The starting design was a 124-residue nanobody modelled against the KH type-2 domain of small ribosomal subunit protein uS3 from Syntrophobacter fumaroxidans, with all three CDRs on the target. Nothing was tested at the bench, so the structures and binding effects described here are all computed.

Target sequence: IRDYIKARLYHAGIAKVEIERAANKVKIRIFTARPGIVIGKKGAEIETLRRDLERKFKREILIDIQEVR

Starting nanobody: EVQLVESGGGVVQPGGSLRLSCAASGFTLSWRKMYWYRQAAGIERELIASISIAGTTKYADSVKGRFTISRDNSENTMYLQMNSLRAEDTGLYYCVKESVFASNPVPDNEYLHWGQGTLVTVSS

Folding the sequences together gives this model.
Amino acid sequence: IRDYIKARLYHAGIAKVEIERAANKVKIRIFTARPGIVIGKKGAEIETLRRDLERKFKREILIDIQEVR
Amino acid sequence: EVQLVESGGGVVQPGGSLRLSCAASGFTLSWRKMYWYRQAAGIERELIASISIAGTTKYADSVKGRFTISRDNSENTMYLQMNSLRAEDTGLYYCVKESVFASNPVPDNEYLHWGQGTLVTVSS
Repeated sequence: IRDYIKARLYHAGIAKVEIERAANKVKIRIFTARPGIVIGKKGAEIETLRRDLERKFKREILIDIQEVR
Repeated sequence: EVQLVESGGGVVQPGGSLRLSCAASGFTLSWRKMYWYRQAAGIERELIASISIAGTTKYADSVKGRFTISRDNSENTMYLQMNSLRAEDTGLYYCVKESVFASNPVPDNEYLHWGQGTLVTVSS
């Protein structure tokens, strides 16, 4: 999961990816210098990423975006 | 730090109007799905309105047609225009930020950041 996210989002300046697993959920915290690029216009990019991860890993995905300097 | 500061509450007669404001700091309001909740005495908090990142609005049936959620991205502020107020609208109104991007139309309380609330009283 971590390597896939870093490869997909390398252009957004990803500093760190944290993953927390619960029974039926995976929470992914992404630390980025450019949250607007990860989120995208009208949230299209983050929604596409979340949906792709759900399809790939067959788990409910929660994404937490944290800005870093 | 994330802060949500509600204002605009007060006492109003039935049929009256109020406009609530939520000033946000520590994050960009238009990058998050935002909500208004309310709580009357002795009742659980009720989700009454939401606005998506794209600007799509949704309302609880109890307020649909009377309340309008909006935002001003240049002021980093969300609003709730409340018209045709009724006694049952009395309660504490909360501005709420969703901290995660998830598929659920109603957010888990675990991932919410709450303002302190502004009181609305509708009485004759």

Numbering is sequential along each chain and follows no antibody scheme. In CDR1, Trp31 lay against the target's helical Pro35, Gly36 and Ile39, and Arg32 hydrogen-bonded to the backbone of target Ile65. In CDR2, Ile53 rested on the target loop at Lys42 and Gly43, with Ala54 also against Lys42. In CDR3, Phe101 sat among target Ile39, Ile46, Ile63 and Ile65, forming a backbone-to-backbone hydrogen bond with Ile63. Further across the target's strands, binder Asp108 formed a salt bridge with Lys25, and binder Tyr111 covered Lys27 and Leu62.

Round 1 introduced p.Arg32Ile, p.Ile53Gln and p.Asn104His into the binder, and predicted affinity was lower. The variant could not be placed reliably. Isoleucine cannot donate arginine's hydrogen bond to target Ile65, which may have contributed.

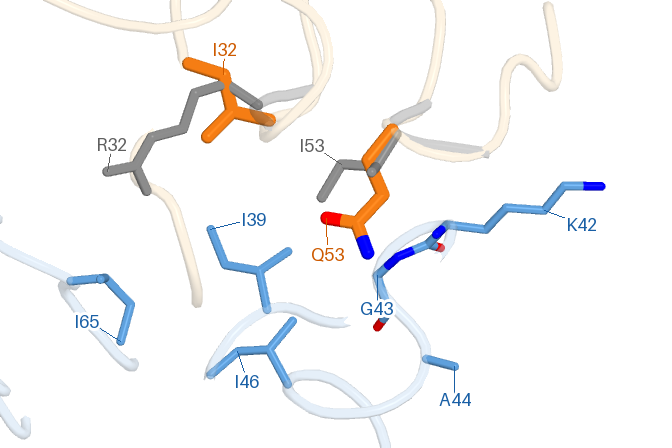
p.Ile53Gln and p.Arg32Ile are overlaid on the earlier pose near target Lys42, Gly43 and Ile65, with old side chains gray, new ones orange and target residues blue. Dashes in these pictures mark polar contacts in a single prediction; only those that persist from model to model count as bonds in the text.

In round 2, p.Ser99Asn and p.Ala102Thr gave much higher predicted affinity than the start. Binder position 99 still only grazed target Asp64, but Thr102 packed against target Leu62, which alanine had merely brushed. The larger, branched side chain may have helped, although neither mutation was tested alone. Both entered the running best.

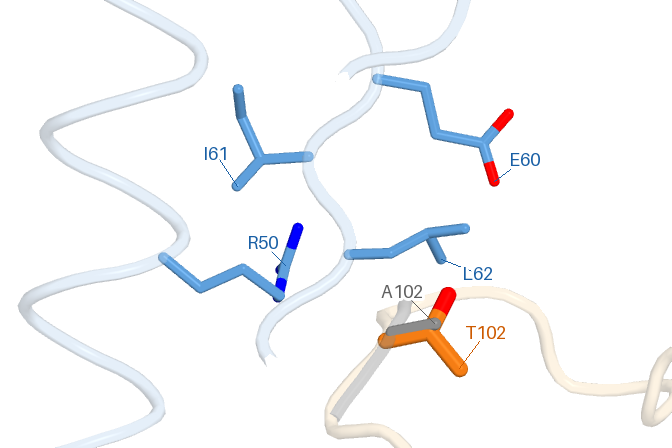
p.Ala102Thr is shown beside target Arg50, Ile61 and Leu62.

Round 3 combined p.Arg32Tyr, p.Ile53Tyr and p.Ser103Asp, for much lower predicted affinity. No dependable pose emerged. The rings may have fitted poorly where arginine had reached target Ile65 and isoleucine had met the target loop, and the running best stayed unchanged.

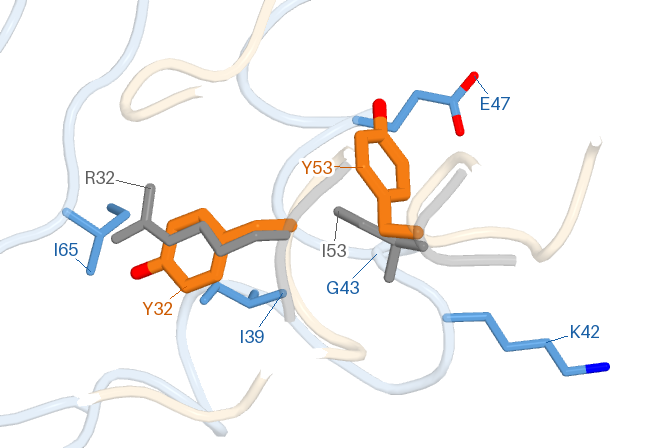
p.Ile53Tyr and p.Arg32Tyr appear with target Lys42, Gly43 and Ile65.

With p.Phe101Ile and p.Ser103Trp in round 4, predicted affinity was far lower. Binder Ile101 kept the backbone hydrogen bond but, of the target's isoleucines, touched only Ile63. Trp103 packed against target Ile46, Glu47, Arg50 and Ile63 and hydrogen-bonded to Glu47, while binder Ile53 left the loop and Tyr111 lost target Lys27. The new contacts apparently could not repay these losses.

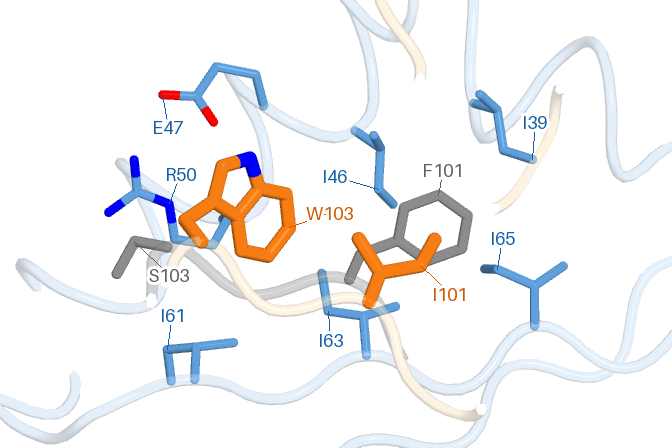
p.Phe101Ile and p.Ser103Trp are drawn among target Ile46, Glu47, Arg50 and Ile63.

Round 5 tried p.Ala54Gly and p.Tyr111Gly, and predicted affinity was much lower. Placement was uncertain, but glycine removes the side chains that had met target Lys42, Lys27 and Leu62, and it may also have loosened the binder's loops.

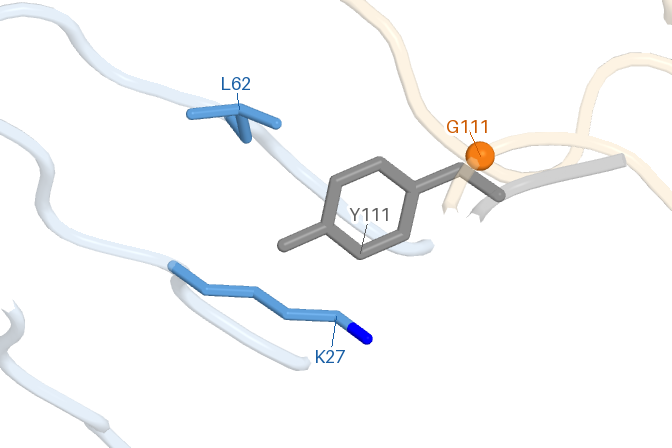
p.Tyr111Gly is shown opposite target Lys27 and Leu62.

The round 6 pair, p.Val100Thr and p.Ser103Pro, left predicted affinity far lower. Without a trustworthy pose, the cause is conjecture: threonine added a hydroxyl where valine had packed against target Leu62, and proline may have constrained CDR3 unfavorably.

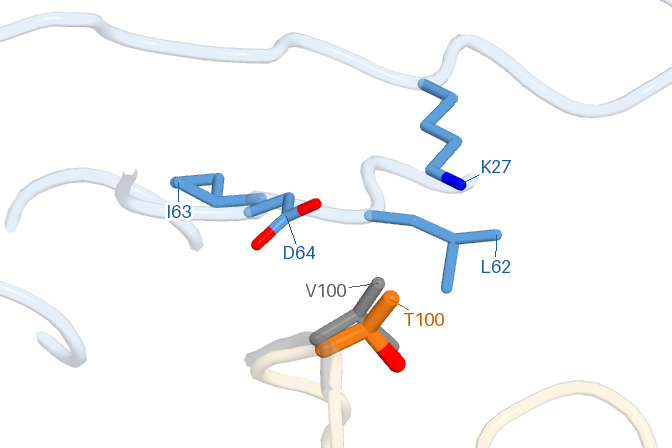
p.Val100Thr appears near target Lys27, Leu62 and Asp64.

For p.Phe101Val, p.Asp108Gln and p.Tyr111Trp in round 7, predicted affinity was much lower. The complex could not be modelled with confidence. Plausible costs included removing the ring from the target's isoleucine cluster and the charge that had paired with target Lys25.

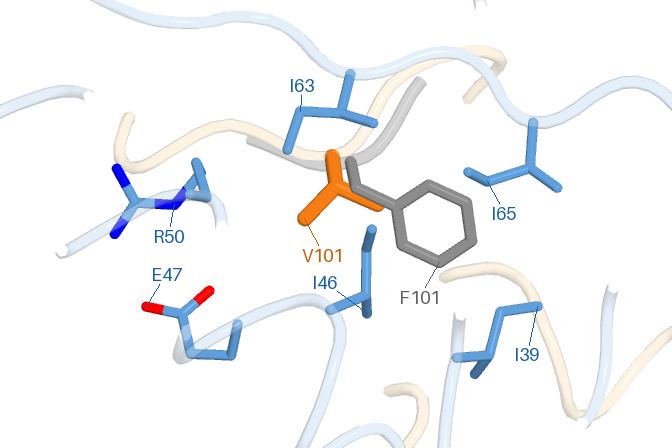
p.Phe101Val is drawn with target Ile39, Ile46, Ile63 and Ile65.

Round 8 brought p.Arg32Lys and p.Ser103Ala, and predicted affinity was higher. Lys32 gave up the hydrogen bond and only skimmed target Ile65, while Ala103 settled against target Arg50, perhaps suiting the aliphatic part of that side chain. Binder Phe101 traded packing on target Ile39 and Ile63 for Glu47 and Arg50, and binder Ile53 lost target Gly43. These mixed changes offered no single explanation. Both mutations were carried forward.

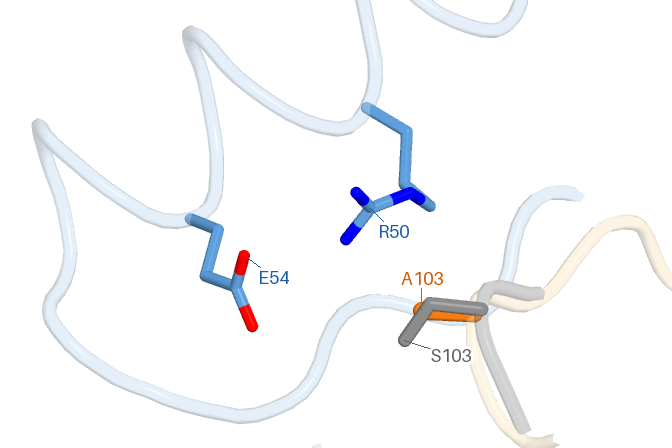
p.Ser103Ala is shown by target Arg50 and Glu54.

In round 9, p.Ile53Phe, p.Phe101Lys and p.Thr102Val made predicted affinity far lower. No reliable pose was found. A likely liability was lysine's charge at a site that had faced the target's hydrophobic Ile46 and positive Arg50.

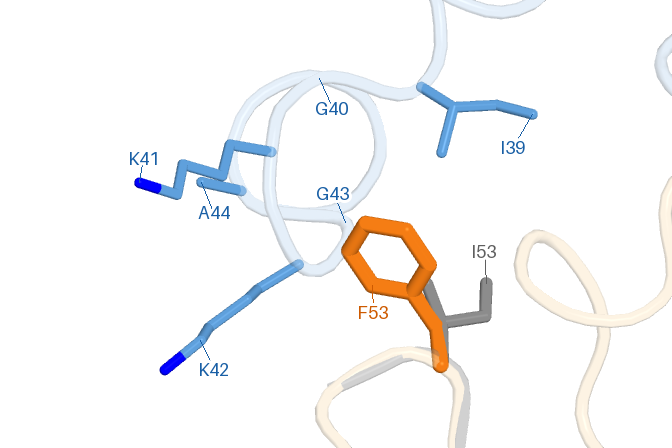
p.Ile53Phe is overlaid on the earlier pose near target Lys42 and Gly43.

Round 10 tested p.Val100Tyr, p.Phe101Val and p.Tyr111Phe, and predicted affinity came out lower. Tyr100 extended from target Leu62 to Lys27, Ile63 and Asp64, binder Phe111 reached target Lys27, and binder Lys32 gained a salt bridge with Asp64. However, Val101 retained only target Ile46 and the backbone hydrogen bond, and binder Ile53 and Ala103 lost their packing. More strand contact seemingly did not offset less contact with the helix and loop.

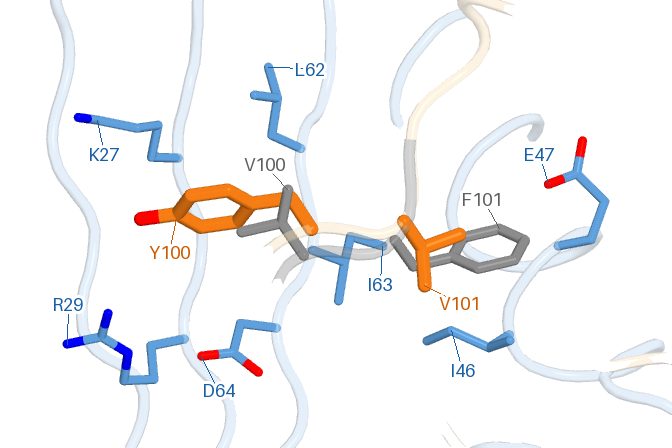
p.Phe101Val and p.Val100Tyr appear with target Lys27, Ile46, Leu62 and Ile63.

After p.Ala54Gly and p.Tyr111Ala in round 11, predicted affinity was much lower. The pose was unresolved, though alanine was probably too short to cover target Leu62 as tyrosine had. Because round 5 also carried Gly54, the effects of the two binder positions could not be separated.

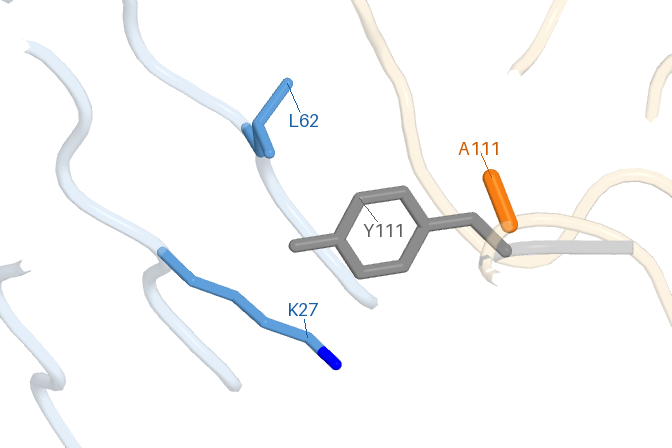
p.Tyr111Ala is shown facing target Lys27 and Leu62.

Round 12 combined p.Trp31Tyr, p.Asn99Thr and p.Tyr111Met, yielding lower predicted affinity. Binder Tyr31 and Met111 kept their predecessors' partners, and Thr99 remained peripheral. Binder Phe101 regained packing on target Ile63, while Thr102 lost target Leu62. These small shifts did not clearly explain the result.

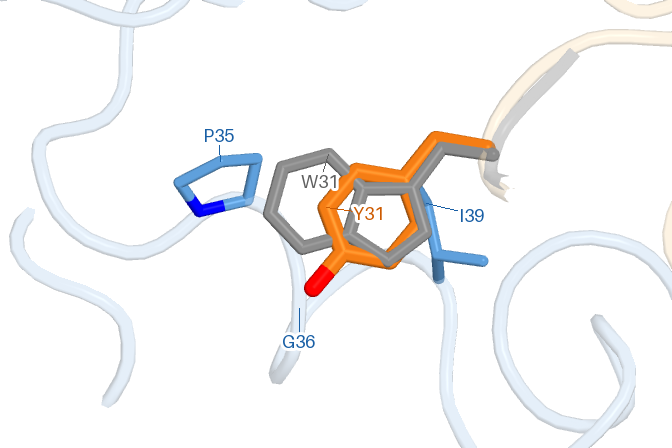
p.Trp31Tyr is drawn against target Pro35, Gly36 and Ile39.

With p.Trp31Ile and p.Val100Glu in round 13, predicted affinity was far lower. The variant had no convincing placement. It may have suffered from losing a broad ring against the target helix at Gly36, from putting a charge beside target Leu62, or from both.

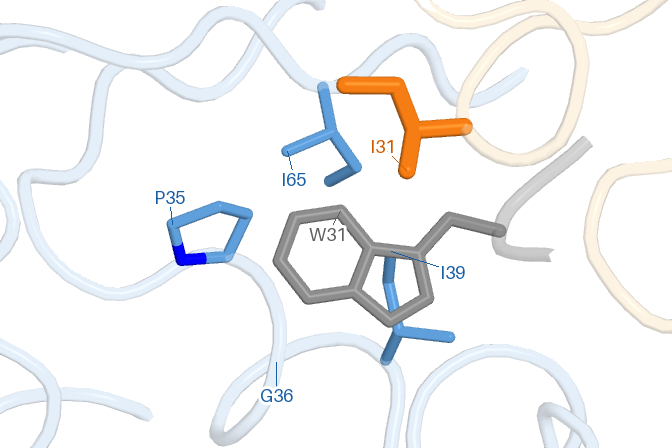
p.Trp31Ile appears beside target Pro35, Gly36 and Ile39.

Round 14 paired p.Asn99Asp with p.Ala103Pro, and predicted affinity was much lower. Both positions kept their contacts. Binder Lys32 gained bonds to target Asp64 and Ile65, and Val100 reached target Lys27, but binder Ile53 and Thr102 lost their packing. Repulsion between Asp99 and target Asp64, or backbone strain from proline, might explain a drop that the contacts alone did not.

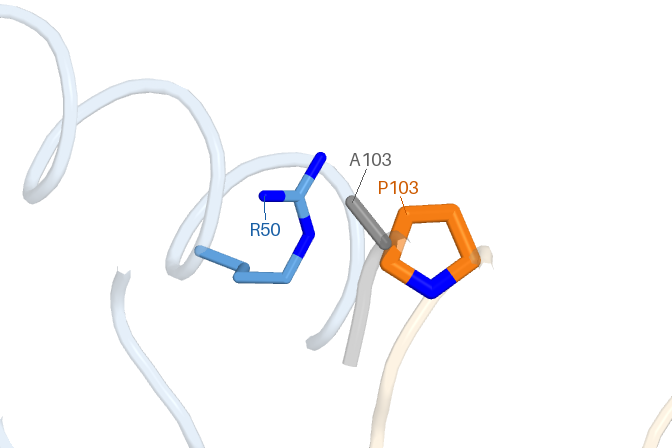
p.Ala103Pro is shown next to target Arg50.

In round 15, p.Ile53Leu, p.Phe101Tyr and p.Asn104Arg produced higher predicted affinity. Leu53 met target Gly43 instead of Lys42. Tyr101 kept the backbone hydrogen bond and engaged target Ile39, Ile46, Ile63 and Ile65, as phenylalanine had at the start. Arg104 packed and formed a salt bridge with target Glu60, previously only grazed, despite lying near the like-charged target Lys25. Binder Ala103 eased off target Arg50. Hydrophobic burial and charge pairing may both have helped, and all three mutations joined the running best.

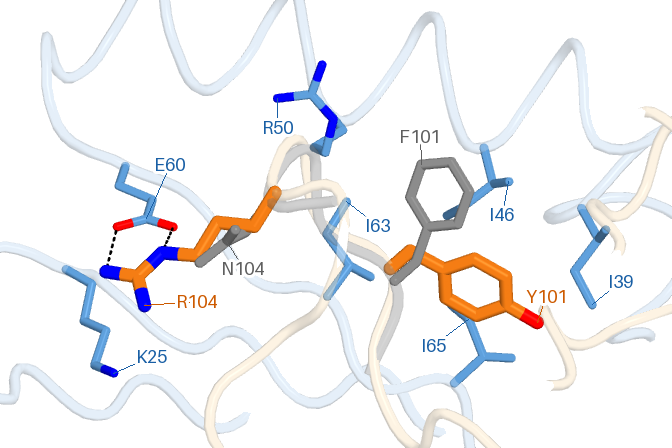
p.Phe101Tyr and p.Asn104Arg are drawn with target Lys25, Ile39, Ile46, Glu60, Ile63 and Ile65.

Round 16 applied p.Ala54Glu, p.Asn99Lys and p.Ala103Glu, and predicted affinity was far lower. The old residues had only lightly touched target Lys42, Asp64, and Arg50 with Glu54, respectively. Each new charge thus had a possible partner, yet no dependable pose resulted, suggesting that long, charged side chains fitted poorly at one or more of these sites.

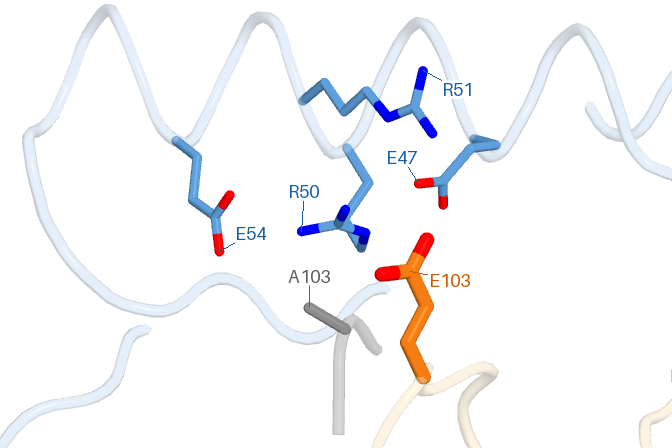
p.Ala103Glu is overlaid on the earlier pose near target Glu47, Arg50 and Glu54.

For p.Trp31Tyr and p.Tyr111Leu in round 17, predicted affinity was much lower. Tyr31 preserved the helix contacts, but Leu111 hardly reached target Leu62, where tyrosine had covered both it and Lys27. That loss was a plausible cause, although the smaller ring at binder position 31 may also have mattered.

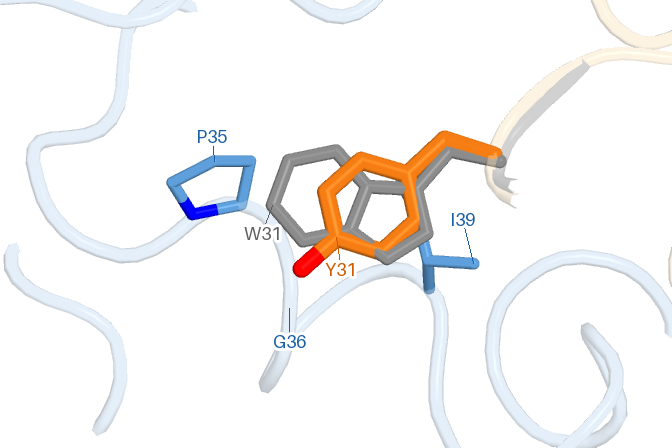
p.Trp31Tyr is shown with target Pro35, Gly36 and Ile39.

The best design overall came from round 15, with much higher predicted affinity than the start and a confidently modelled interface. It carried p.Arg32Lys, p.Ile53Leu, p.Ser99Asn, p.Phe101Tyr, p.Ala102Thr, p.Ser103Ala and p.Asn104Arg.

Best nanobody: EVQLVESGGGVVQPGGSLRLSCAASGFTLSWKKMYWYRQAAGIERELIASISLAGTTKYADSVKGRFTISRDNSENTMYLQMNSLRAEDTGLYYCVKENVYTARPVPDNEYLHWGQGTLVTVSS

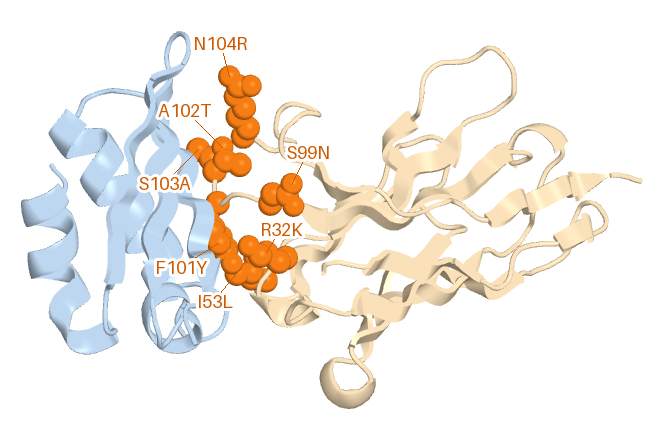
The whole final complex shows the target in pale blue, the binder in pale orange and side chains that differ from the start as orange spheres.

Every variant carried several mutations, so preferences at single positions remain inferences. The predictions favor an interface built on aromatic binder residues: tryptophan at 31 against the target helix, tyrosine or phenylalanine at 101 in the isoleucine cluster with its backbone bonded to target Ile63, and tyrosine at 111 over target Lys27 and Leu62. Around these, they favor leucine or isoleucine at 53, valine at 100, threonine at 102 and a small residue at 103, with binder Arg104 and Asp108 pairing with target Glu60 and Lys25. They weigh against shrinking the aromatics, glycine at 54 or 111, proline at 103, and added charge at 99, 100, 101 or 103.